# Mutations in a nanobody against an Enterobacterales helix-turn-helix protein

Target helix-turn-helix sequence: MNLCDYLKLNNISQSDYALAAGVSQGFVSQVISGRYKPKGRNAIRWAEATNWNVTPHELNSDDYPNITDGIPKNQSVA

Starting nanobody, numbered sequentially like the target: DVQLQASGGGSVQAGGSLRLSCVASQNIDTFLLMGWYRQVPGSQRERVALITKKGTDYAGSVEGRFTISRDNAKNSIYLQMNNLKPEDSAVYYCRAVGGTSYWGQGTQVTVSS

Folding the sequences together gives this model.
Amino acid sequence: MNLCDYLKLNNISQSDYALAAGVSQGFVSQVISGRYKPKGRNAIRWAEATNWNVTPHELNSDDYPNITDGIPKNQSVA
Amino acid sequence: DVQLQASGGGSVQAGGSLRLSCVASQNIDTFLLMGWYRQVPGSQRERVALITKKGTDYAGSVEGRFTISRDNAKNSIYLQMNNLKPEDSAVYYCRAVGGTSYWGQGTQVTVSS
């Protein structure tokens, strides 16, 4: 899901997310409005903060063109 | 499913202290954030304190009196409530946010003057 939908689903503010991700609220607002995309490793950090419920692809499809790009493989081998 | 077990509520006189505990059924490092909320009958649930791996935030009405903390080894968060006032009386809820929000059962805090 995109970041805006994630915040709405969980009823958390942009400032609460910013605290958890270690970024400014202003930058969160700009990402949600579509003005800016987190680049490179920053998109990974933003996605990791959501435990990958928001993916690097959903944050920056230019840097992460495939849906699973930048997500660690969560392997559970039977 | 994530389960949250809140405890530590009770009755105290104004100026007293209580410590709330919330135990999660999984590693709390996997959550975006955890926190404490409170609700009095007829009102909306309000945020009291928030904790993340990066920092904490408090409602202005409790700042300087309440302290939120976490213990990853026990999968727990705590709320130390000092200098309690009658307006702090409420049901307190623990929350964790991951892929969705999880809520514990409420624990009653009653502060008498």

All structures and binding outcomes described here are computed predictions rather than measurements.

## D57K + T100S

The first candidate pairs D57K in the binder's CDR2 with T100S in CDR3, and predicted binding is stronger. Whereas D57 only grazes target L19, K57 packs against it, hydrogen-bonds to target S15 and forms a salt bridge with target D16. Position 100 brushes target N10 either way, and binder K54 gains contact with target A21. Charge complementarity is the likeliest explanation, although neither mutation is tested alone. Both enter the working design.

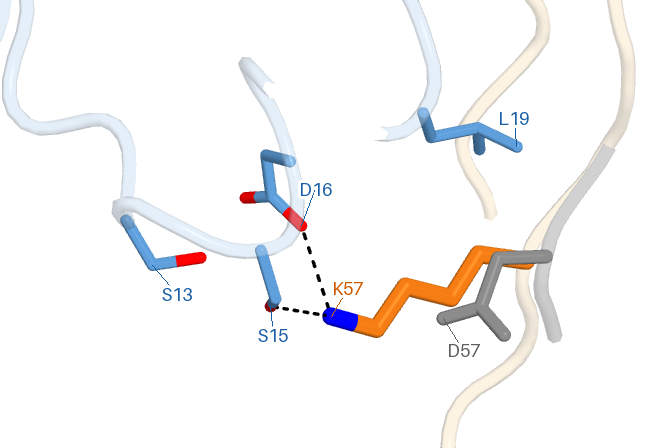
D57K beside target S13, S15, D16 and L19, with the old side chain gray, the new one orange and target residues blue. In every panel, a dashed line is a polar contact in that particular model; some don't hold up in repeat predictions, and the text doesn't count them.

## T52D + G55Y

With T52D + G55Y in CDR2, computed binding goes down sharply. In the working design, T52 rests against target L19 and A20, and G55 skims L19. The candidate cannot be placed reliably, so its contacts are unknown. A carboxylate may suit this nonpolar patch poorly, but the tyrosine could also be responsible. Neither is kept.

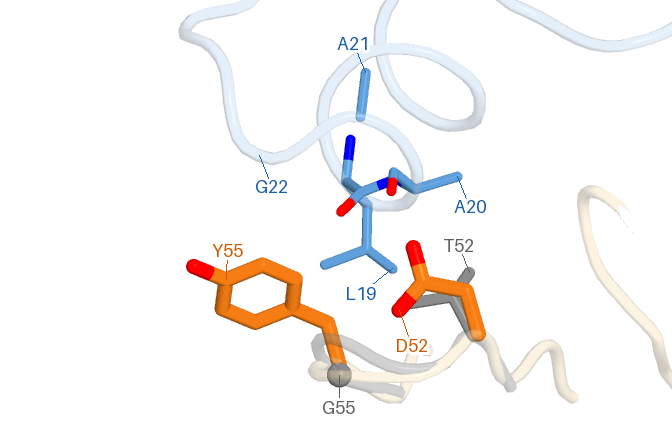
T52D + G55Y laid onto the earlier design's pose, with target L19, A20, A21 and G22.

## G55K

G55K weakens predicted binding and is discarded. Lysine packs against target L19, which glycine hardly reaches, but neighbouring binder K54 loses its contact with target A21. The loop may need glycine's backbone freedom to sit well.

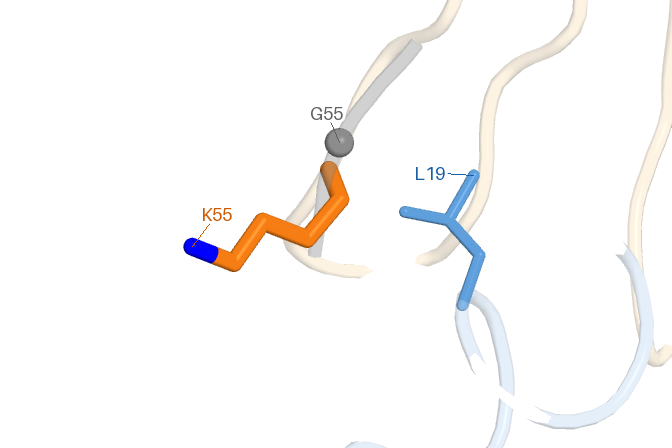
G55K with target L19.

## T30V

Computed binding goes up with T30V in CDR1, and the mutation joins the working design. Threonine lightly touches target N51; valine does the same and also brushes target A78. Such marginal contacts do not explain the gain.

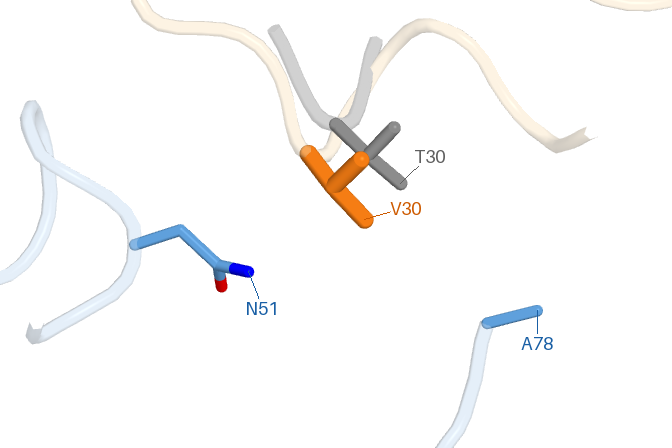
T30V with target N51 and A78.

## L32G

The CDR1 mutation L32G gives weaker predicted binding. Leucine nestles among target Y6, Y17, A20 and A49, whereas glycine only grazes the two alanines. A new backbone hydrogen bond from binder V30 to target N51 apparently cannot replace that hydrophobic packing, and L32 stays.

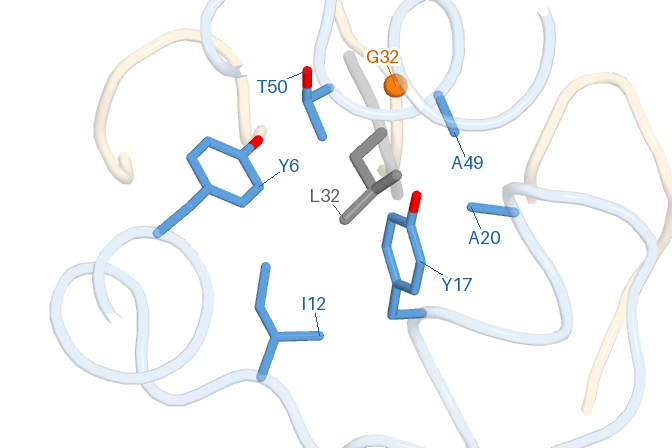
L32G with target Y6, I12, Y17, A20, A49 and T50.

## G98Y

Predicted binding is much weaker with G98Y in CDR3. Tyrosine lies against target N51, and the backbone hydrogen bond to target Y6 passes from binder G98 to G99. Binder L32 loses its packing with Y6, while binder V97 and S101 lose packing and a hydrogen bond, respectively, with target N10. The ring seems to unsettle the surrounding interface, and glycine is retained.

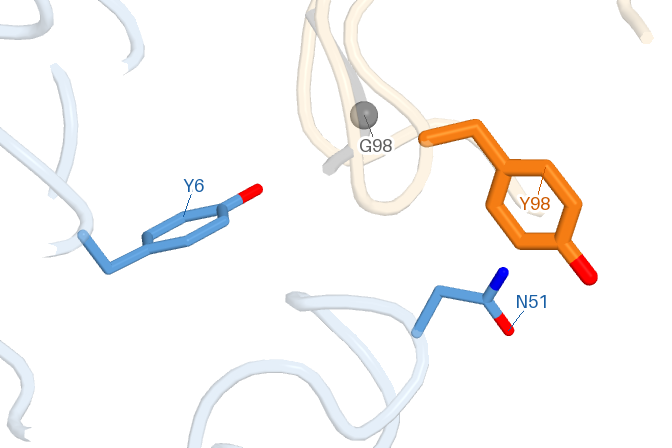
G98Y with target Y6 and N51.

## S101D

S101D, also in CDR3, sends computed binding steeply down and is dropped. Serine hydrogen-bonds to target N10 through both backbone and side chain, but aspartate scarcely meets it. The larger, charged side chain lacks serine's hydroxyl donor and probably cannot adopt the same geometry.

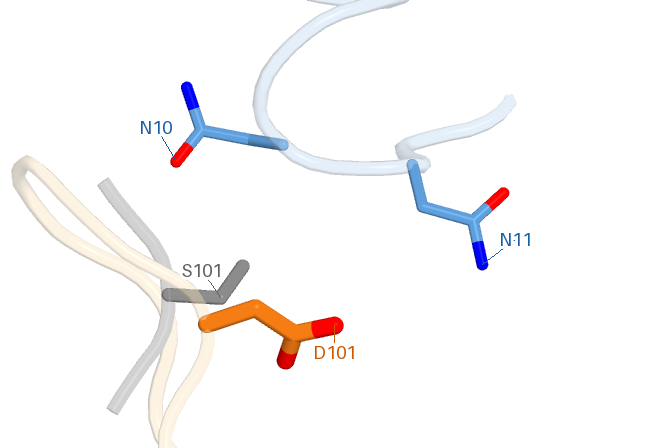
S101D with target N10 and N11.

## T52W

The T52W candidate is predicted to bind far more weakly. Tryptophan preserves threonine's packing with target L19 and A20 and adds a hydrogen bond to the L19 backbone, yet binder K57 loses its bond to target S15. The bulky indole may displace CDR2, though the contacts explain so large a loss only partly. T52 remains.

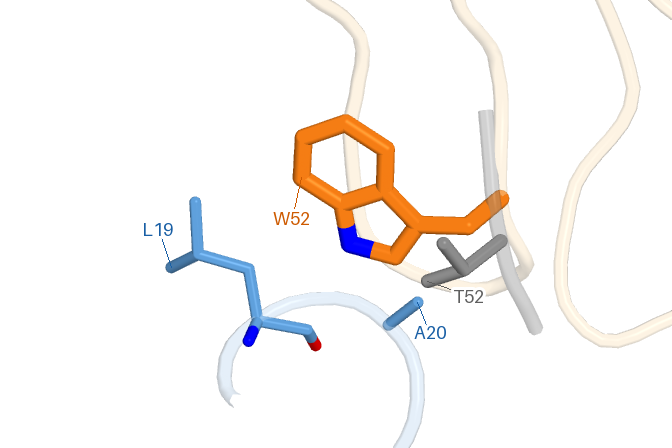
T52W with target L19 and A20.

## V97A

Computed binding falls a long way with V97A in CDR3. Valine packs against target N10 and I12, alanine against I12 alone. Binder L32 and L33 gain contact with I12, and binder R95 bonds to the backbone of target N11. However, target Y6 loses its L32 packing and G98 bond, and N10 loses its bond to the binder's S101 backbone. Valine, which is retained, plausibly holds the loop in register.

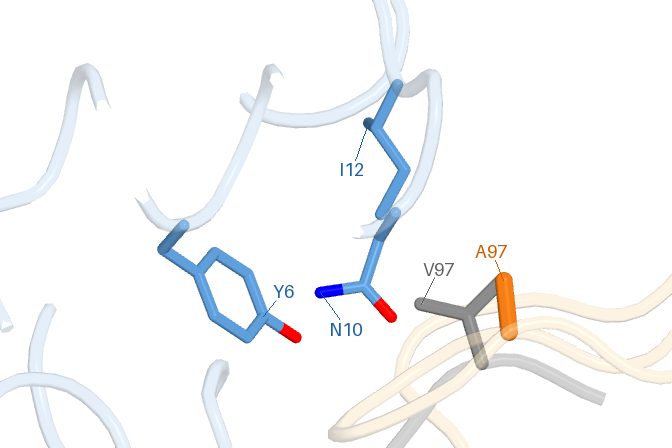
V97A with target Y6, N10 and I12.

## L32F

L32F makes predicted binding much weaker and is set aside. Phenylalanine keeps leucine's partners and adds target I12 and T50, while the binder's G99 backbone bonds to target N53. Binder S101, however, loses a hydrogen bond to target N10. The ring may overfill the site, touching more of the target while fitting less well.

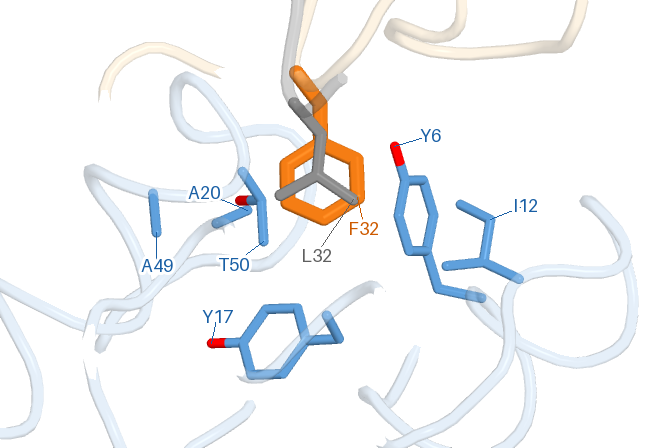
L32F with target Y6, I12, Y17, A20, A49 and T50.

## G98F

With G98F, computed binding drops heavily, leaving the working design unchanged. Like tyrosine, phenylalanine meets target N51 and cedes the backbone bond with target Y6 to binder G99. Binder L32 and V97 again lose packing with target Y6 and N10, respectively. The shared pattern implicates the aromatic ring rather than tyrosine's hydroxyl.

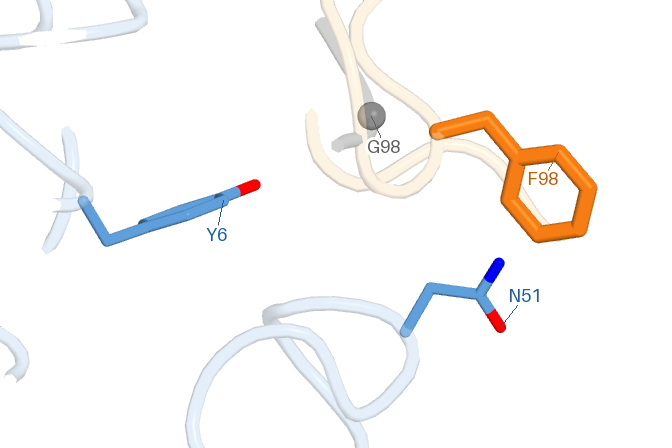
G98F with target Y6 and N51.

## G55Y + K57N

The combination G55Y + K57N yields far weaker predicted binding and is rejected. N57 merely grazes target L19, forfeiting lysine's bonds to target S15 and D16. The pose shifts, leaving Y55 in faint contact with target A20 and R45. Binder K54 finds a salt bridge with target E48, but binder L32 exchanges target Y6, Y17 and A49 for I12. Losing the lysine anchor may permit this movement, although the two mutations cannot be separated.

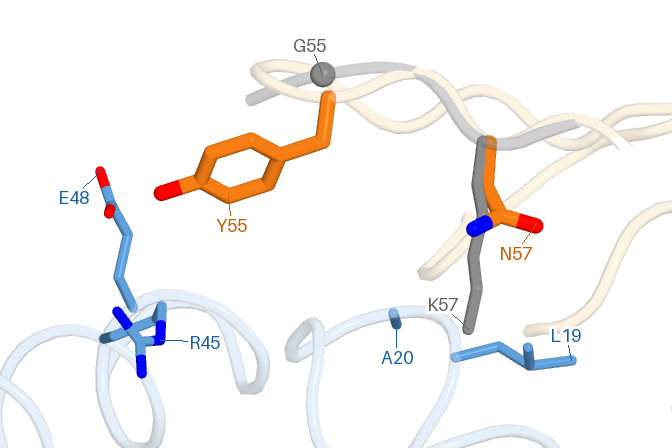
G55Y + K57N with target L19, A20, R45 and E48, the old binder laid onto the new pose.

## G99R

Predicted binding is stronger with G99R in CDR3. Glycine only skims target M1, Y6, L9, N10 and N53. Arginine packs against N53 and forms a main-chain hydrogen bond with the backbone of target A78, while binder K54 gains contact with target G22. No salt bridge appears, so reach and backbone placement may matter more than charge. The working design takes up R99.

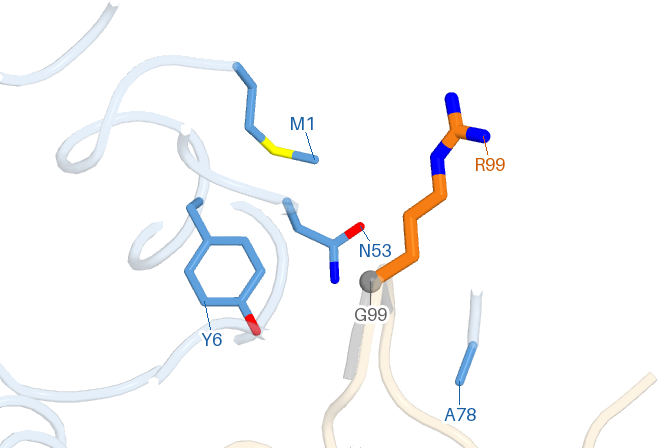
G99R with target M1, Y6, N53 and A78.

## L32N + S100R

Computed binding goes far down with L32N + S100R, and neither is adopted. N32 packs against target A49 and bonds to its backbone, but gives up leucine's packing with target Y6, Y17, A20 and T50. R100, like serine, hardly touches target N10. Among other rearrangements, binder G98 loses its bond to Y6. A polar amide in a hydrophobic site is the probable cause, though R100 may contribute.

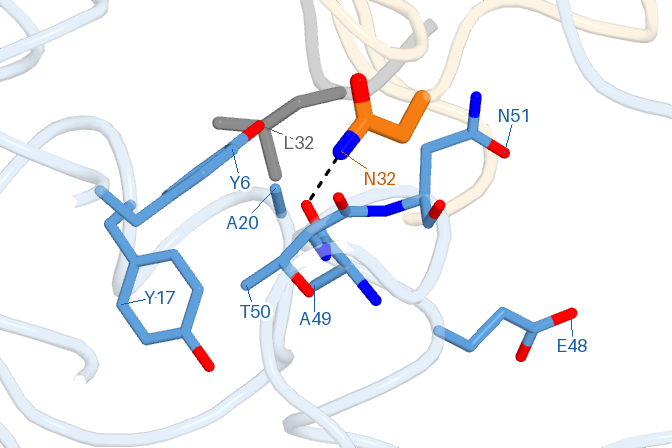
L32N with target Y6, Y17, A20, E48, A49, T50 and N51.

## V30R + K57V

For V30R + K57V, predicted binding is weaker. V30 by now packs against target A78, whereas R30 just brushes target N51. V57 grazes target D16 and L19 but cannot reproduce lysine's salt bridge or its hydrogen bond to target S15. Binder K54 also loses packing with target A21. Either mutation could account for the decline, and both are dropped.

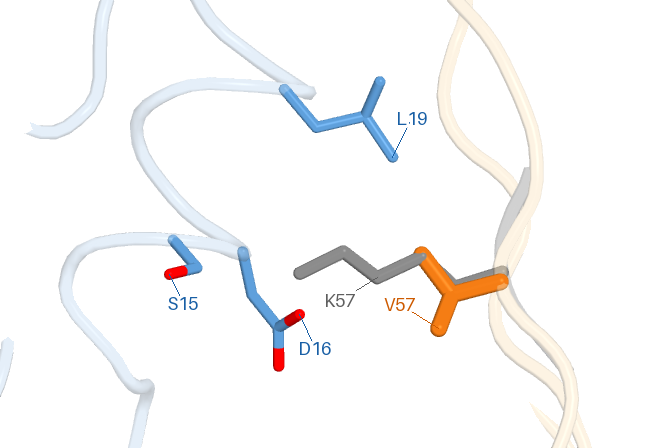
K57V with target S15, D16 and L19.

## G98L

G98L leaves computed binding essentially unchanged, so G98 stays. Leucine reaches target N51 while preserving the backbone bond to target Y6, and the binder's R99 backbone bonds to target N10. Position 98 thus seems to tolerate a side chain if the Y6 bond survives, although the aromatic candidates were assessed without R99.

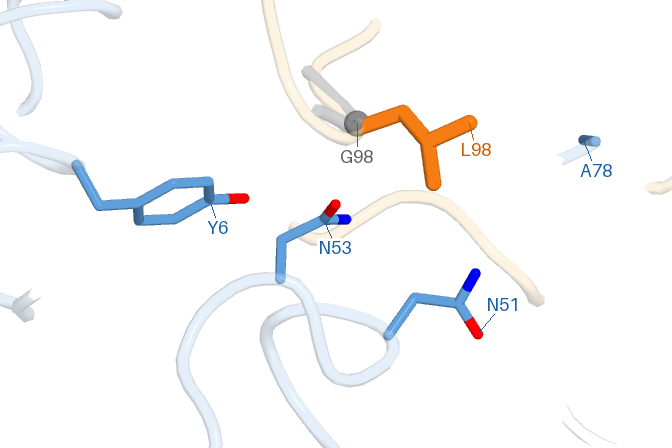
G98L with target Y6, N51, N53 and A78.

## V97L

Predicted binding is much weaker after V97L, which is not kept. Leucine adds target Y6 to valine's contacts with N10 and I12, and CDR1 gains contacts with target N51 and A78. Meanwhile, binder L32 and K54 lose packing with target A49 and A21, respectively. Since alanine also fares badly, the position appears to need a closely matched size and shape.

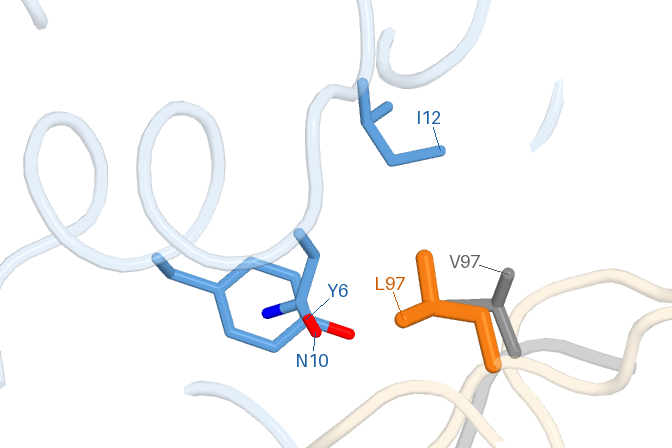
V97L with target Y6, N10 and I12.

## The resulting design and what the predictions favor

The best design overall carries T30V + D57K + G99R + T100S. Its predicted binding is far stronger than that of the starting nanobody, and its interface is modelled with confidence.

Final sequence: DVQLQASGGGSVQAGGSLRLSCVASQNIDVFLLMGWYRQVPGSQRERVALITKKGTKYAGSVEGRFTISRDNAKNSIYLQMNNLKPEDSAVYYCRAVGRSSYWGQGTQVTVSS

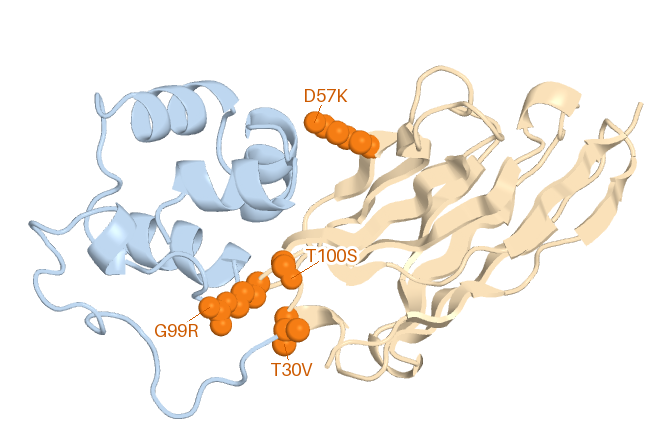
The whole final complex, with the target pale blue, the binder pale orange and side chains that differ from the start as orange spheres.

The predictions favor a snug aliphatic centre, with binder L32 among target Y6, Y17, A20, A49 and T50, and binder V97 against target N10 and I12. Around it, binder R95 and the small hydroxyl-bearing S101 hydrogen-bond to N10, while glycine or leucine at 98 maintains a backbone bond to Y6.

At the acidic target D16, they favor positive charge, supplied by binder K57 and framework R47, with binder L50 packing alongside. A compact threonine at binder position 52 suits target L19 and A20, and glycine at 55 may help binder K54 rest on target A21 and G22. Binder V30 and the long R99 each improve computed binding and, with binder Y102, engage the target's terminal A78.

The predictions disfavor shrinking or enlarging binder residues 32 and 97, aromatic rings at 98, tryptophan at 52, lysine at 55, aspartate at 101 and, on evidence from paired mutations only, removing K57. Added contacts tend not to help when they cost the established ones around target Y6, N10, S15 and D16.